# Tuning a nanobody against a Saprospirales DUF3303 protein

The target was a DUF3303 domain-containing protein from Saprospirales, or possibly one domain of it: MPTYLIIEHFRAGKVRELYRRFDERGRMLPPGLHYLDSWINESVTTCYQLMESDSREALEEWMDHWKDLVDFEVVPVISSARAREKALGGAAKK

The starting binder was a 122-residue nanobody: QVQLQESGGGLVQAGGSLRLSCAASGTILSINSAGWYRQAPGKEREFVATISSDGSTRYADSVKGRFTISRDNAKNTVYLQMNSLKPEDTAVYYCAVATEDRGRYGRSTDYWGQGTQVTVSS

Co-folded model of the target and the binder:
Amino acid sequence: MPTYLIIEHFRAGKVRELYRRFDERGRMLPPGLHYLDSWINESVTTCYQLMESDSREALEEWMDHWKDLVDFEVVPVISSARAREKALGGAAKK
Amino acid sequence: QVQLQESGGGLVQAGGSLRLSCAASGTILSINSAGWYRQAPGKEREFVATISSDGSTRYADSVKGRFTISRDNAKNTVYLQMNSLKPEDTAVYYCAVATEDRGRYGRSTDYWGQGTQVTVSS
């Protein structure tokens, strides 16, 4: 299942509204989009969230629920072990 | 843990209607989001509709205007009203729910039903 690092930039003045919505509604993840873990910078302006999804449609549906409060960057990622394999050309090569 | 049971499938003539139900049991917690998916023979499973905890809905283009997803939170049940059915709607229909059964800060999980057959004859 593809993995994404989602970088959420909280819009100015919206962080309290974001946490109220979160408390009231949860993450509003559609089926097929999984939350793994997240970290917030100490000033509470940016969230770094690791997610898995088997469809880009599910990811976009989820972001639509939050786009009034958050500006998103979507970064496809792989594990360090997978990155090593890819960089070295797999088990039998390079 | 959550278990899902679909019902309401069957054989119907083109132009007809069916209403699918998906009853969730096990966990008392509210279902965060739910959806319907379908798989025709020889094809991959495809998205049909979703409904989120705030009541917002999303549909595949192929079903917009004909299908309506809804939920009854008191009954932990999700519905799919299917109108103006076409032979190309023939598939096994699966419901799925997204839950936060490990809390808001734990890994999220999906639960899937076993499917109900819908067959639309010309």
């Amino acid at each position: 299942m593809p993995t994404y690092l989602i970088i959420e930039h909280f819009r100015a003045g919206k962080v309290r509204e974001l946490y109220r919505r979160f408390d009231e509604r949860g993450r509003m993840l559609p089926p097929g989009l999984h939350y793994l873990d997240s970290w917030i910078n100490e000033s509470v302006t940016t969230c770094y969230q690791l997610m898995e999804s088997d469809s880009r449609e599910a990811l976009e549906e989820w972001m639509d629920h939050w786009k009034d409060l958050v500006d998103f960057e979507v970064v496809p990622v792989i594990s360090s072990a997978r990155a090593r394999e890819k960089a070295l050309g797999g088990a039998a090569k390079k | 843990q959550v278990q899902l049971q679909e019902s309401g499938g069957g054989l119907v003539q083109a132009g007809g209607s069916l209403r699918l139900s998906c009853a969730a049991s096990g966990t008392i917690l509210s279902i965060n989001s739910a959806g319907w998916y379908r798989q025709a023979p020889g094809k991959e499973r495809e998205f049909v509709a979703t409904i989120s905890s705030d009541g917002s809905t999303r549909y595949a283009d192929s079903v917009k205007g004909r299908f309506t997803i809804s939920r009854d939170n008191a009954k932990n049940t999700v519905y799919l009203q299917m109108n103006s059915l076409k032979p190309e709607d023939t598939a096994v229909y699966y419901c799925a729910v997204a839950t936060e059964d490990r809390g808001r800060y734990g890994r999220s999980t999906d639960y899937w039903g076993q499917g109900t057959q819908v067959t639309v004859s010309s």

Residues are numbered sequentially along each chain, without an antibody numbering scheme. Every structure and binding effect described here came from a prediction model, and none was measured.

The site centered on a target loop, G26 to L33, which includes M28, P30 and P31. Around it lay helical residues F22 to R25, strand residue H34, and a helical patch of E61, D64 and H65. The nanobody met this surface with all three binding loops (CDR1, CDR2 and CDR3) and with framework residue Y37. Each mutant was made from the best design so far, called the incumbent, and compared with it.

## 1. T50→V, R58→I, G106→Y

The predicted effect of T50→V, R58→I and G106→Y on binding was a large reduction. In CDR2, T50 had hydrogen-bonded to target E61, and R58 had rested against the same glutamate, while G106 in CDR3 only grazed target Y35. The mutant could not be placed reliably. Putting two hydrocarbon side chains beside a carboxylate probably left it short of polar partners, though no mutation was tested separately.

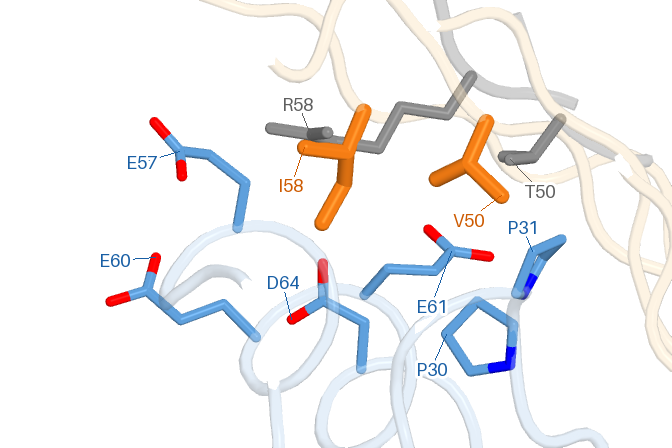
R58→I and T50→V near target P30, P31, E61 and D64, with old side chains gray, new ones orange and target residues blue. Throughout, dashed lines are the polar contacts of just the one model drawn; the text counts only contacts that most of the models share.

## 2. S33→M, T50→H, G106→L

The binder bearing S33→M, T50→H and G106→L was predicted to underperform the incumbent badly. In CDR1, S33 had hydrogen-bonded to the backbone of target L29, a role methionine cannot readily fill. All three replacements added bulk, but without a dependable pose it was unclear which mattered.

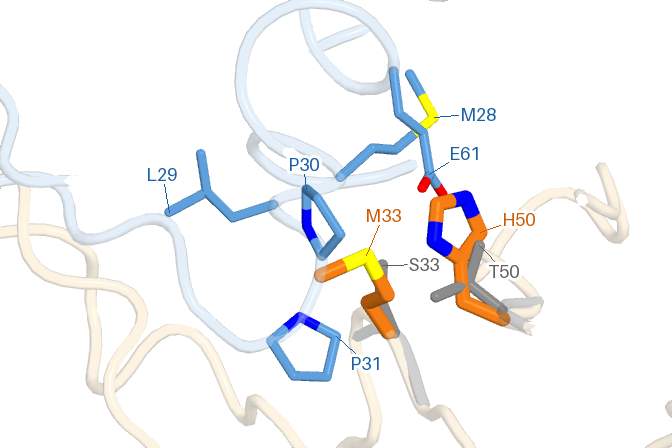
S33→M and T50→H laid onto the earlier pose, near target M28 to P31 and E61.

## 3. A34→T, D54→S, A98→W, D110→S

Together, A34→T, D54→S, A98→W and D110→S lowered predicted affinity. D54 had formed a salt bridge with target R25, and D110 had hydrogen-bonded to target H34 and the G32 backbone. A98 had lain against target P31, which A34 merely brushed. No convincing complex emerged. Losing the carboxylates and crowding the proline with tryptophan were both plausible causes.

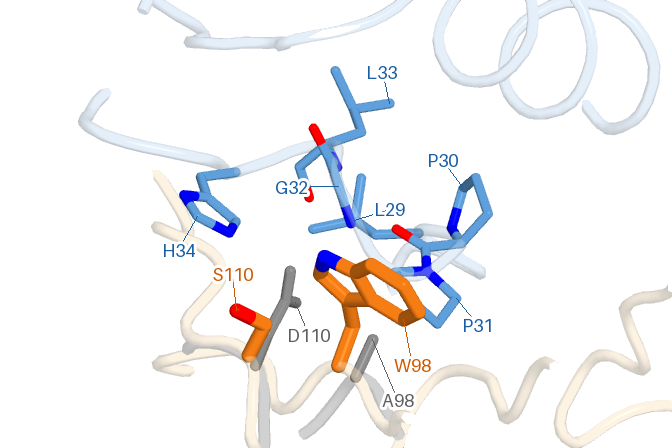
A98→W and D110→S superimposed on the earlier pose, beside target P31, G32 and H34.

## 4. T50→H

Modelled binding by the T50→H mutant trailed far behind that of the incumbent. Threonine had both packed against target E61 and hydrogen-bonded to it, whereas histidine left the binding mode uncertain. In this background, the larger ring may have been hard to accommodate. The mutation could also have accounted for the loss in mutant 2.

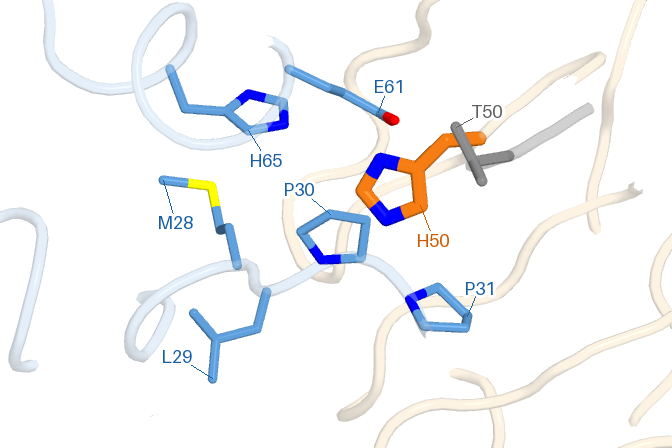
T50→H near target P30, P31, E61 and H65.

## 5. S33→M, G106→L, D110→E

Comparing S33→M, G106→L and D110→E with the incumbent, the predicted advantage went to the incumbent. Glutamate kept the charge of D110 but extended it by a methylene, which could have upset the hydrogen bonds to target G32 and H34. The pose was too uncertain to check this or to assess the other mutations.

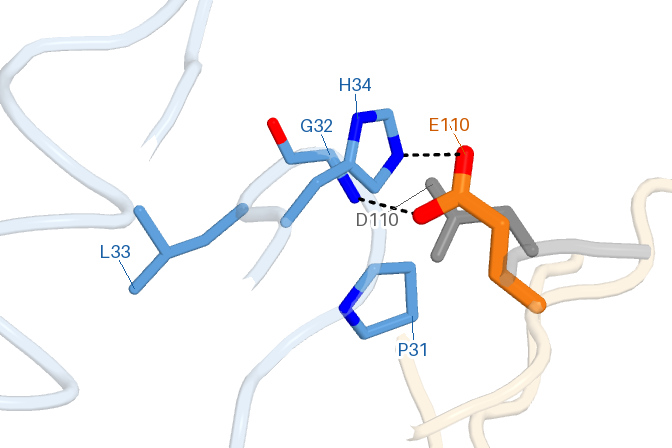
D110→E beside target P31, G32, L33 and H34.

## 6. S33→M, A98→V, G106→L

Next came S33→M, A98→V and G106→L. Predicted binding was enhanced, and this mutant became the incumbent.

M33 traded the serine's backbone hydrogen bond for packing across target M28, L29 and P30. V98 stayed against target P31 with a larger nonpolar side chain, and L106 reached target F22 and G26. Nearby, binder N32 gained a hydrogen bond to the target R25 backbone, and binder W112 met P31. Binder Y37 and S52 lost their hydrogen bonds to target P31 and H65, and binder D54 left target M28.

Better burial of nonpolar surface probably outweighed those losses. M33 and L106 had also appeared in mutants 2 and 5, so their value seemed to depend on the accompanying mutations.

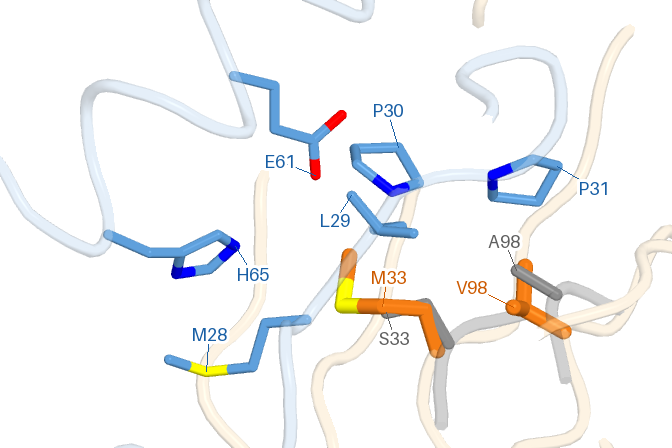
S33→M and A98→V against target M28, L29, P30 and P31.

## 7. E100→Q

The computed effect of E100→Q in CDR3, judged against the incumbent, was a steep reduction in binding. Glutamine still lay against target G26 but lost the hydrogen bond to the target R27 backbone. The side chains are nearly the same size, which pointed to the charge: a carboxylate accepts hydrogen bonds more strongly than a neutral amide.

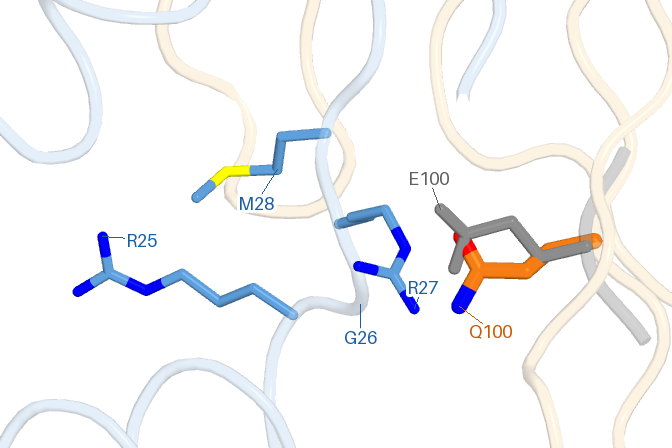
E100→Q near target R25, G26, R27 and M28.

## 8. M33→L, G35→L, S52→G, D110→S

The binder bearing M33→L, G35→L, S52→G and D110→S fell far below the incumbent in predicted binding and had no trustworthy pose. Branched leucine may have fitted target M28 to P30 less well than flexible methionine, and serine may have been too short to reach target G32 and H34. G35 and S52 had only skimmed the target, near P31 and near M28 and H65 respectively. The damage could not be assigned to any one mutation.

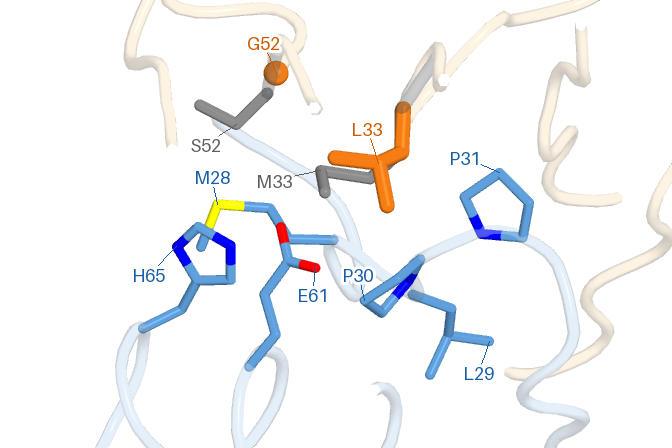
M33→L and S52→G overlaid on the earlier pose, near target M28 to P31 and H65.

## 9. R58→N

On its own, R58→N sharply lowered predicted affinity. Arginine had packed against target E61, and with asparagine the model no longer settled on a pose. A long, positive side chain probably suited the acidic E61 and D64 patch in a way that a short, neutral one could not.

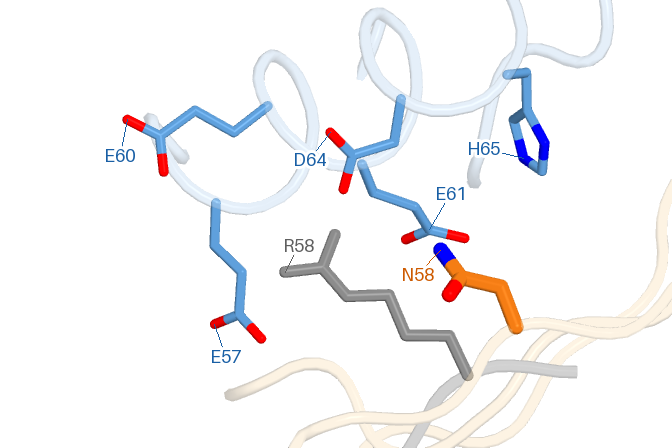
R58→N beside target E57, E60, E61 and D64.

## 10. E100→D, R102→Y, S108→R

Computed binding by the E100→D, R102→Y and S108→R mutant lagged far behind that of the incumbent. In CDR3, R102 had made no lasting contact and S108 had only brushed target L29, leaving E100 as the main known contact at stake. Aspartate kept the charge but may have fallen short of the target R27 backbone. With three mutations and no reliable pose, this remained conjecture.

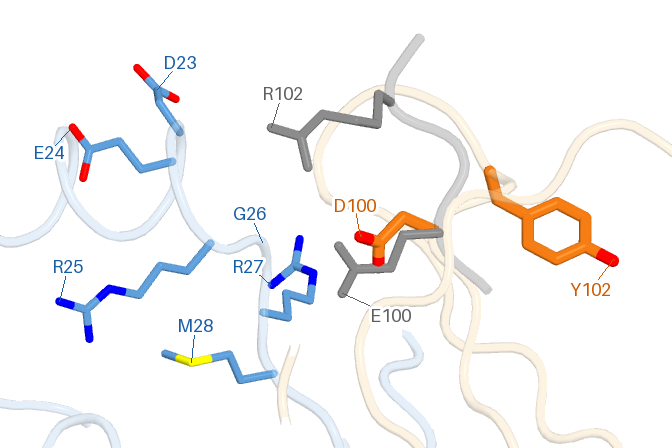
E100→D and R102→Y laid onto the earlier pose, near target D23 to M28.

## 11. T50→H, S53→I, T109→Y, D110→E

Set against the incumbent, T50→H, S53→I, T109→Y and D110→E held the predicted advantage, and all four were carried forward.

H50 kept the hydrogen bond to target E61 and also packed against target P30 and P31. In CDR2, I53 exchanged a hydrogen bond to the target R25 backbone for packing on R25 and M28. E110 preserved the bonds to target G32 and H34 and leaned on P31, while position 109 made no steady contact before or after. Binder Y37 recovered its bond to the target P31 backbone, binder R58 formed a salt bridge with target E61, and binder R102 bonded to the target E24 backbone.

The set appeared to add packing while retaining key polar contacts. T50→H had been costly alone in the starting design, so the surrounding residues seemed to decide whether it fitted.

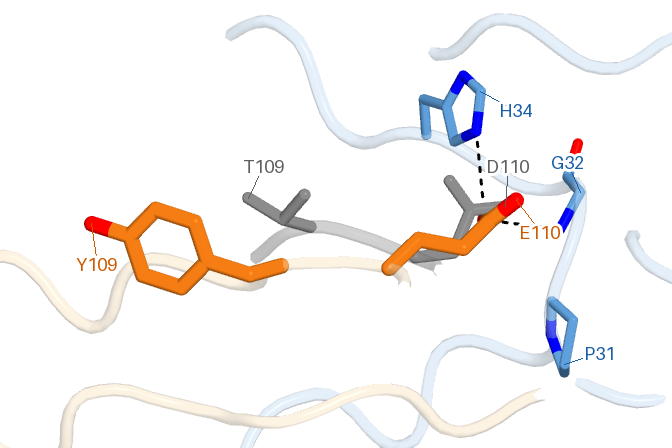
D110→E and T109→Y, shown with target P31, G32 and H34.

## 12. I53→Q

The next mutation was I53→Q, which diminished predicted binding. Glutamine still touched target R25 but no longer packed against target M28, and binder R102 lost its bond to the target E24 backbone. A polar amide was probably a poorer neighbor for methionine than isoleucine had been.

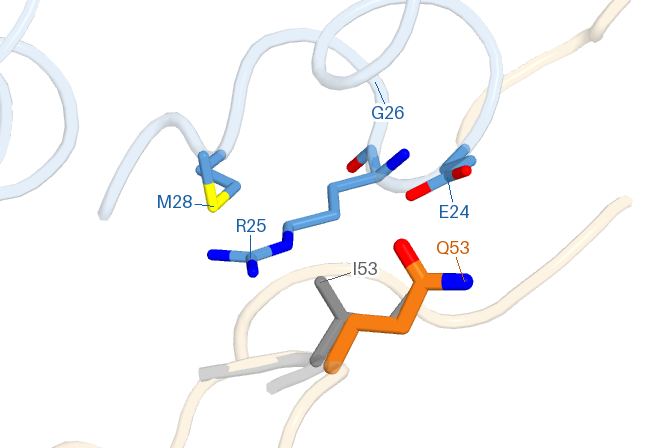
I53→Q near target E24, R25 and M28.

## 13. R58→T, E100→V, L106→Y

The modelled effect of R58→T, E100→V and L106→Y was a large drop in binding. T58 still touched target E61 but could not replace arginine's salt bridges to E61 and D64. V100 lost hold of target G26 and R27. Y106 stayed on target F22 and added a main-chain hydrogen bond to R27. The missing charged side chains were the likeliest cause, in line with mutants 7 and 9.

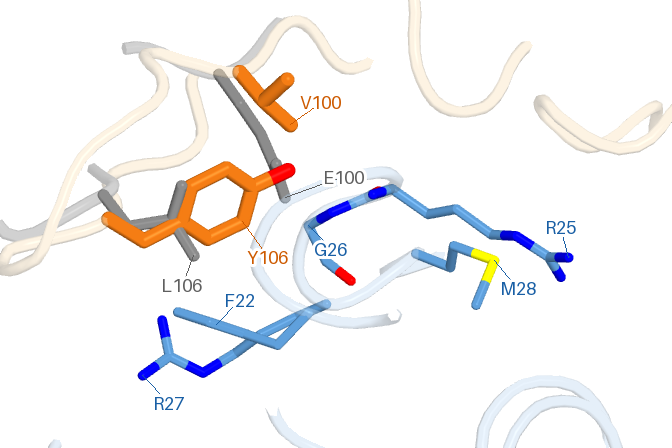
L106→Y and E100→V near target F22, G26 and R27.

## 14. I53→S, V98→W, R102→K, E110→S

The binder bearing I53→S, V98→W, R102→K and E110→S was predicted to perform far worse than the incumbent. I53 had covered target R25 and M28, V98 had rested on P31, R102 had bonded to the D23 and E24 backbone, and E110 had held G32 and H34. The mutant could not be positioned with confidence. As in mutant 3, W98 and S110 came together, so their effects stayed entangled.

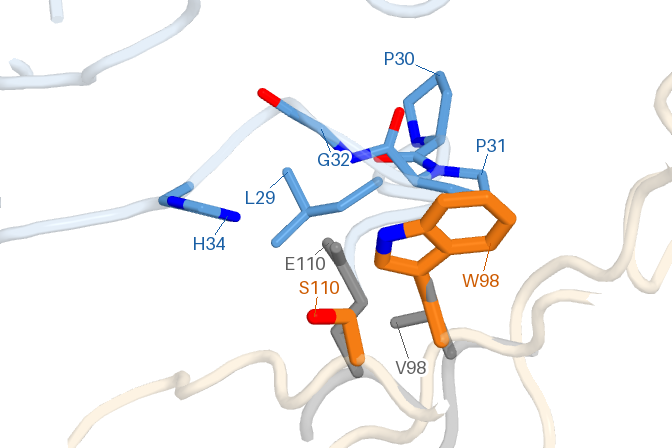
E110→S and V98→W superimposed on the earlier pose, beside target P30 to G32 and H34.

## 15. H50→T, I53→S, E110→D

Restoring starting residues through H50→T, I53→S and E110→D greatly lowered predicted affinity and left no clear pose. The smaller side chains presumably gave up packing around target M28, P30 and P31. Only Y109 remained from the mutations of mutant 11, so that tyrosine alone did not account for the earlier gain.

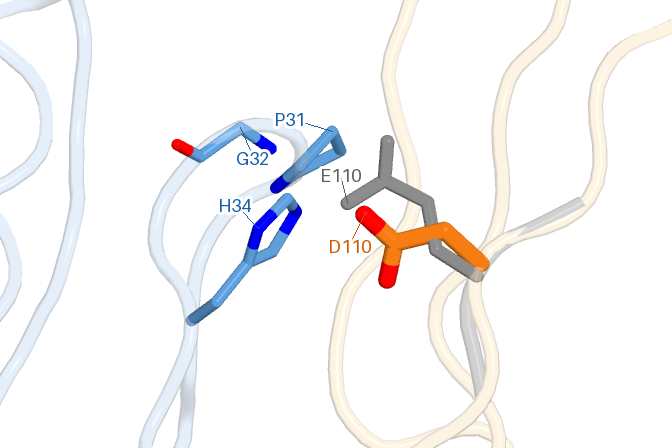
E110→D overlaid on the earlier pose, near target P31, G32 and H34.

## 16. M33→S, H50→T, L106→W, E110→S

Predicted binding by the M33→S, H50→T, L106→W and E110→S mutant trailed that of the incumbent. S33 regained its bond to the target L29 backbone but gave up methionine's packing. T50 held target E61 without reaching the prolines, and S110 only grazed target G32 and H34. Binder R102 also let go of target E24. W106 spread over target F22, D23 and G26 and bonded to R27 through its main chain, but this apparently did not offset the losses.

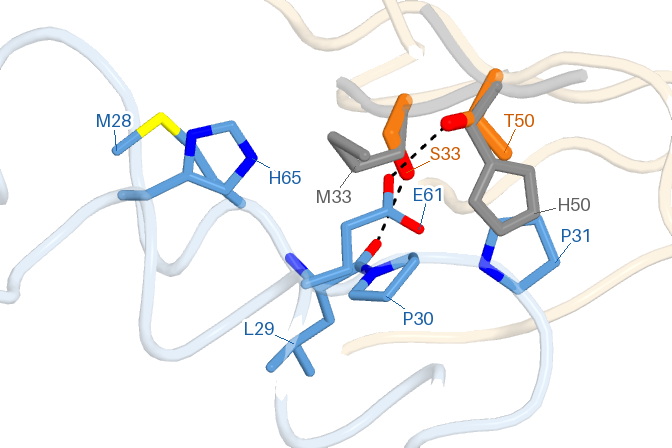
M33→S and H50→T near target M28 to P31 and E61.

## 17. D101→E

Between D101→E and the incumbent, the computed advantage went to the mutant, which was kept. Neither residue at this CDR3 position made steady contact with the target. Its neighbor R102, however, exchanged a backbone hydrogen bond at target E24 for one at F22 and packed against D23. The longer side chain may have shifted the loop, but direct contacts did not explain the gain.

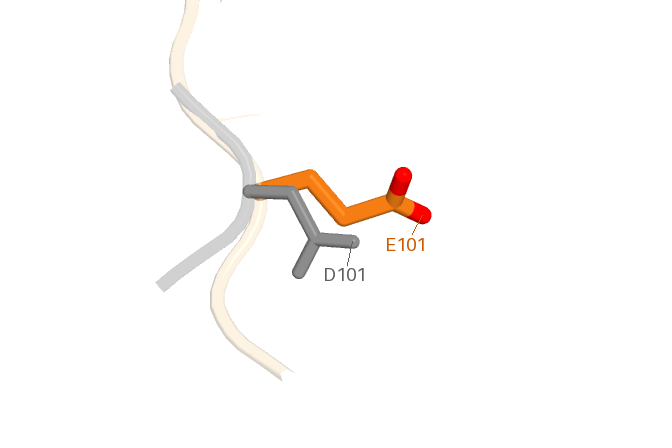
D101→E, with no target residue close enough to be drawn.

## The best design and what this target wants

Mutant 17 was the best overall, with far better predicted binding than the start and a moderately confident interface. It carried S33→M, T50→H, S53→I, A98→V, D101→E, G106→L, T109→Y and D110→E.

Its sequence was: QVQLQESGGGLVQAGGSLRLSCAASGTILSINMAGWYRQAPGKEREFVAHISIDGSTRYADSVKGRFTISRDNAKNTVYLQMNSLKPEDTAVYYCAVVTEERGRYLRSYEYWGQGTQVTVSS

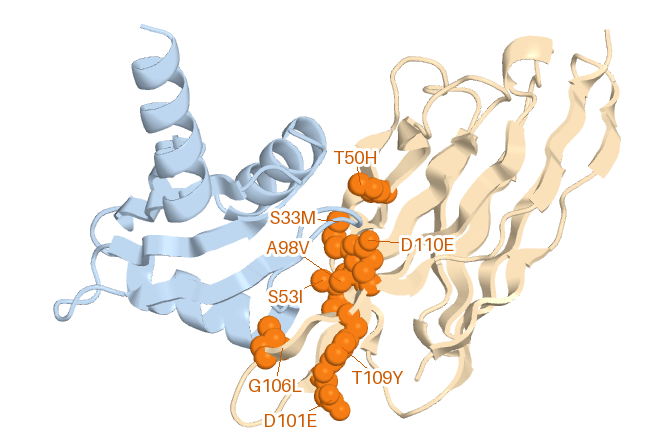
The final complex, with the target pale blue, the binder pale orange and side chains that differ from the start as orange spheres.

The predictions favored medium-sized nonpolar side chains over the target's loop and its flank: binder M33 on target M28 to P30, I53 on R25 and M28, V98 on P31, and L106 on F22 and G26. Of these, only position 53 was tested alone.

Around that core they favored charged partners with enough reach. The clearest cases were binder R58 at target E61 and D64, and binder E100 at the target R27 backbone. The best design also kept an acid at 110 for target G32 and H34, and D54 for target R25. Away from direct contact, glutamate was preferred to aspartate at 101.

The predictions argued against neutralizing 58 or 100, or replacing I53 with a polar residue. Tryptophan at 98 and serine at 110 appeared only in losing combinations, which made them suspect without proving them harmful. H50 and E110 were favored only in the right company, so such mutations are best judged together with their neighbors.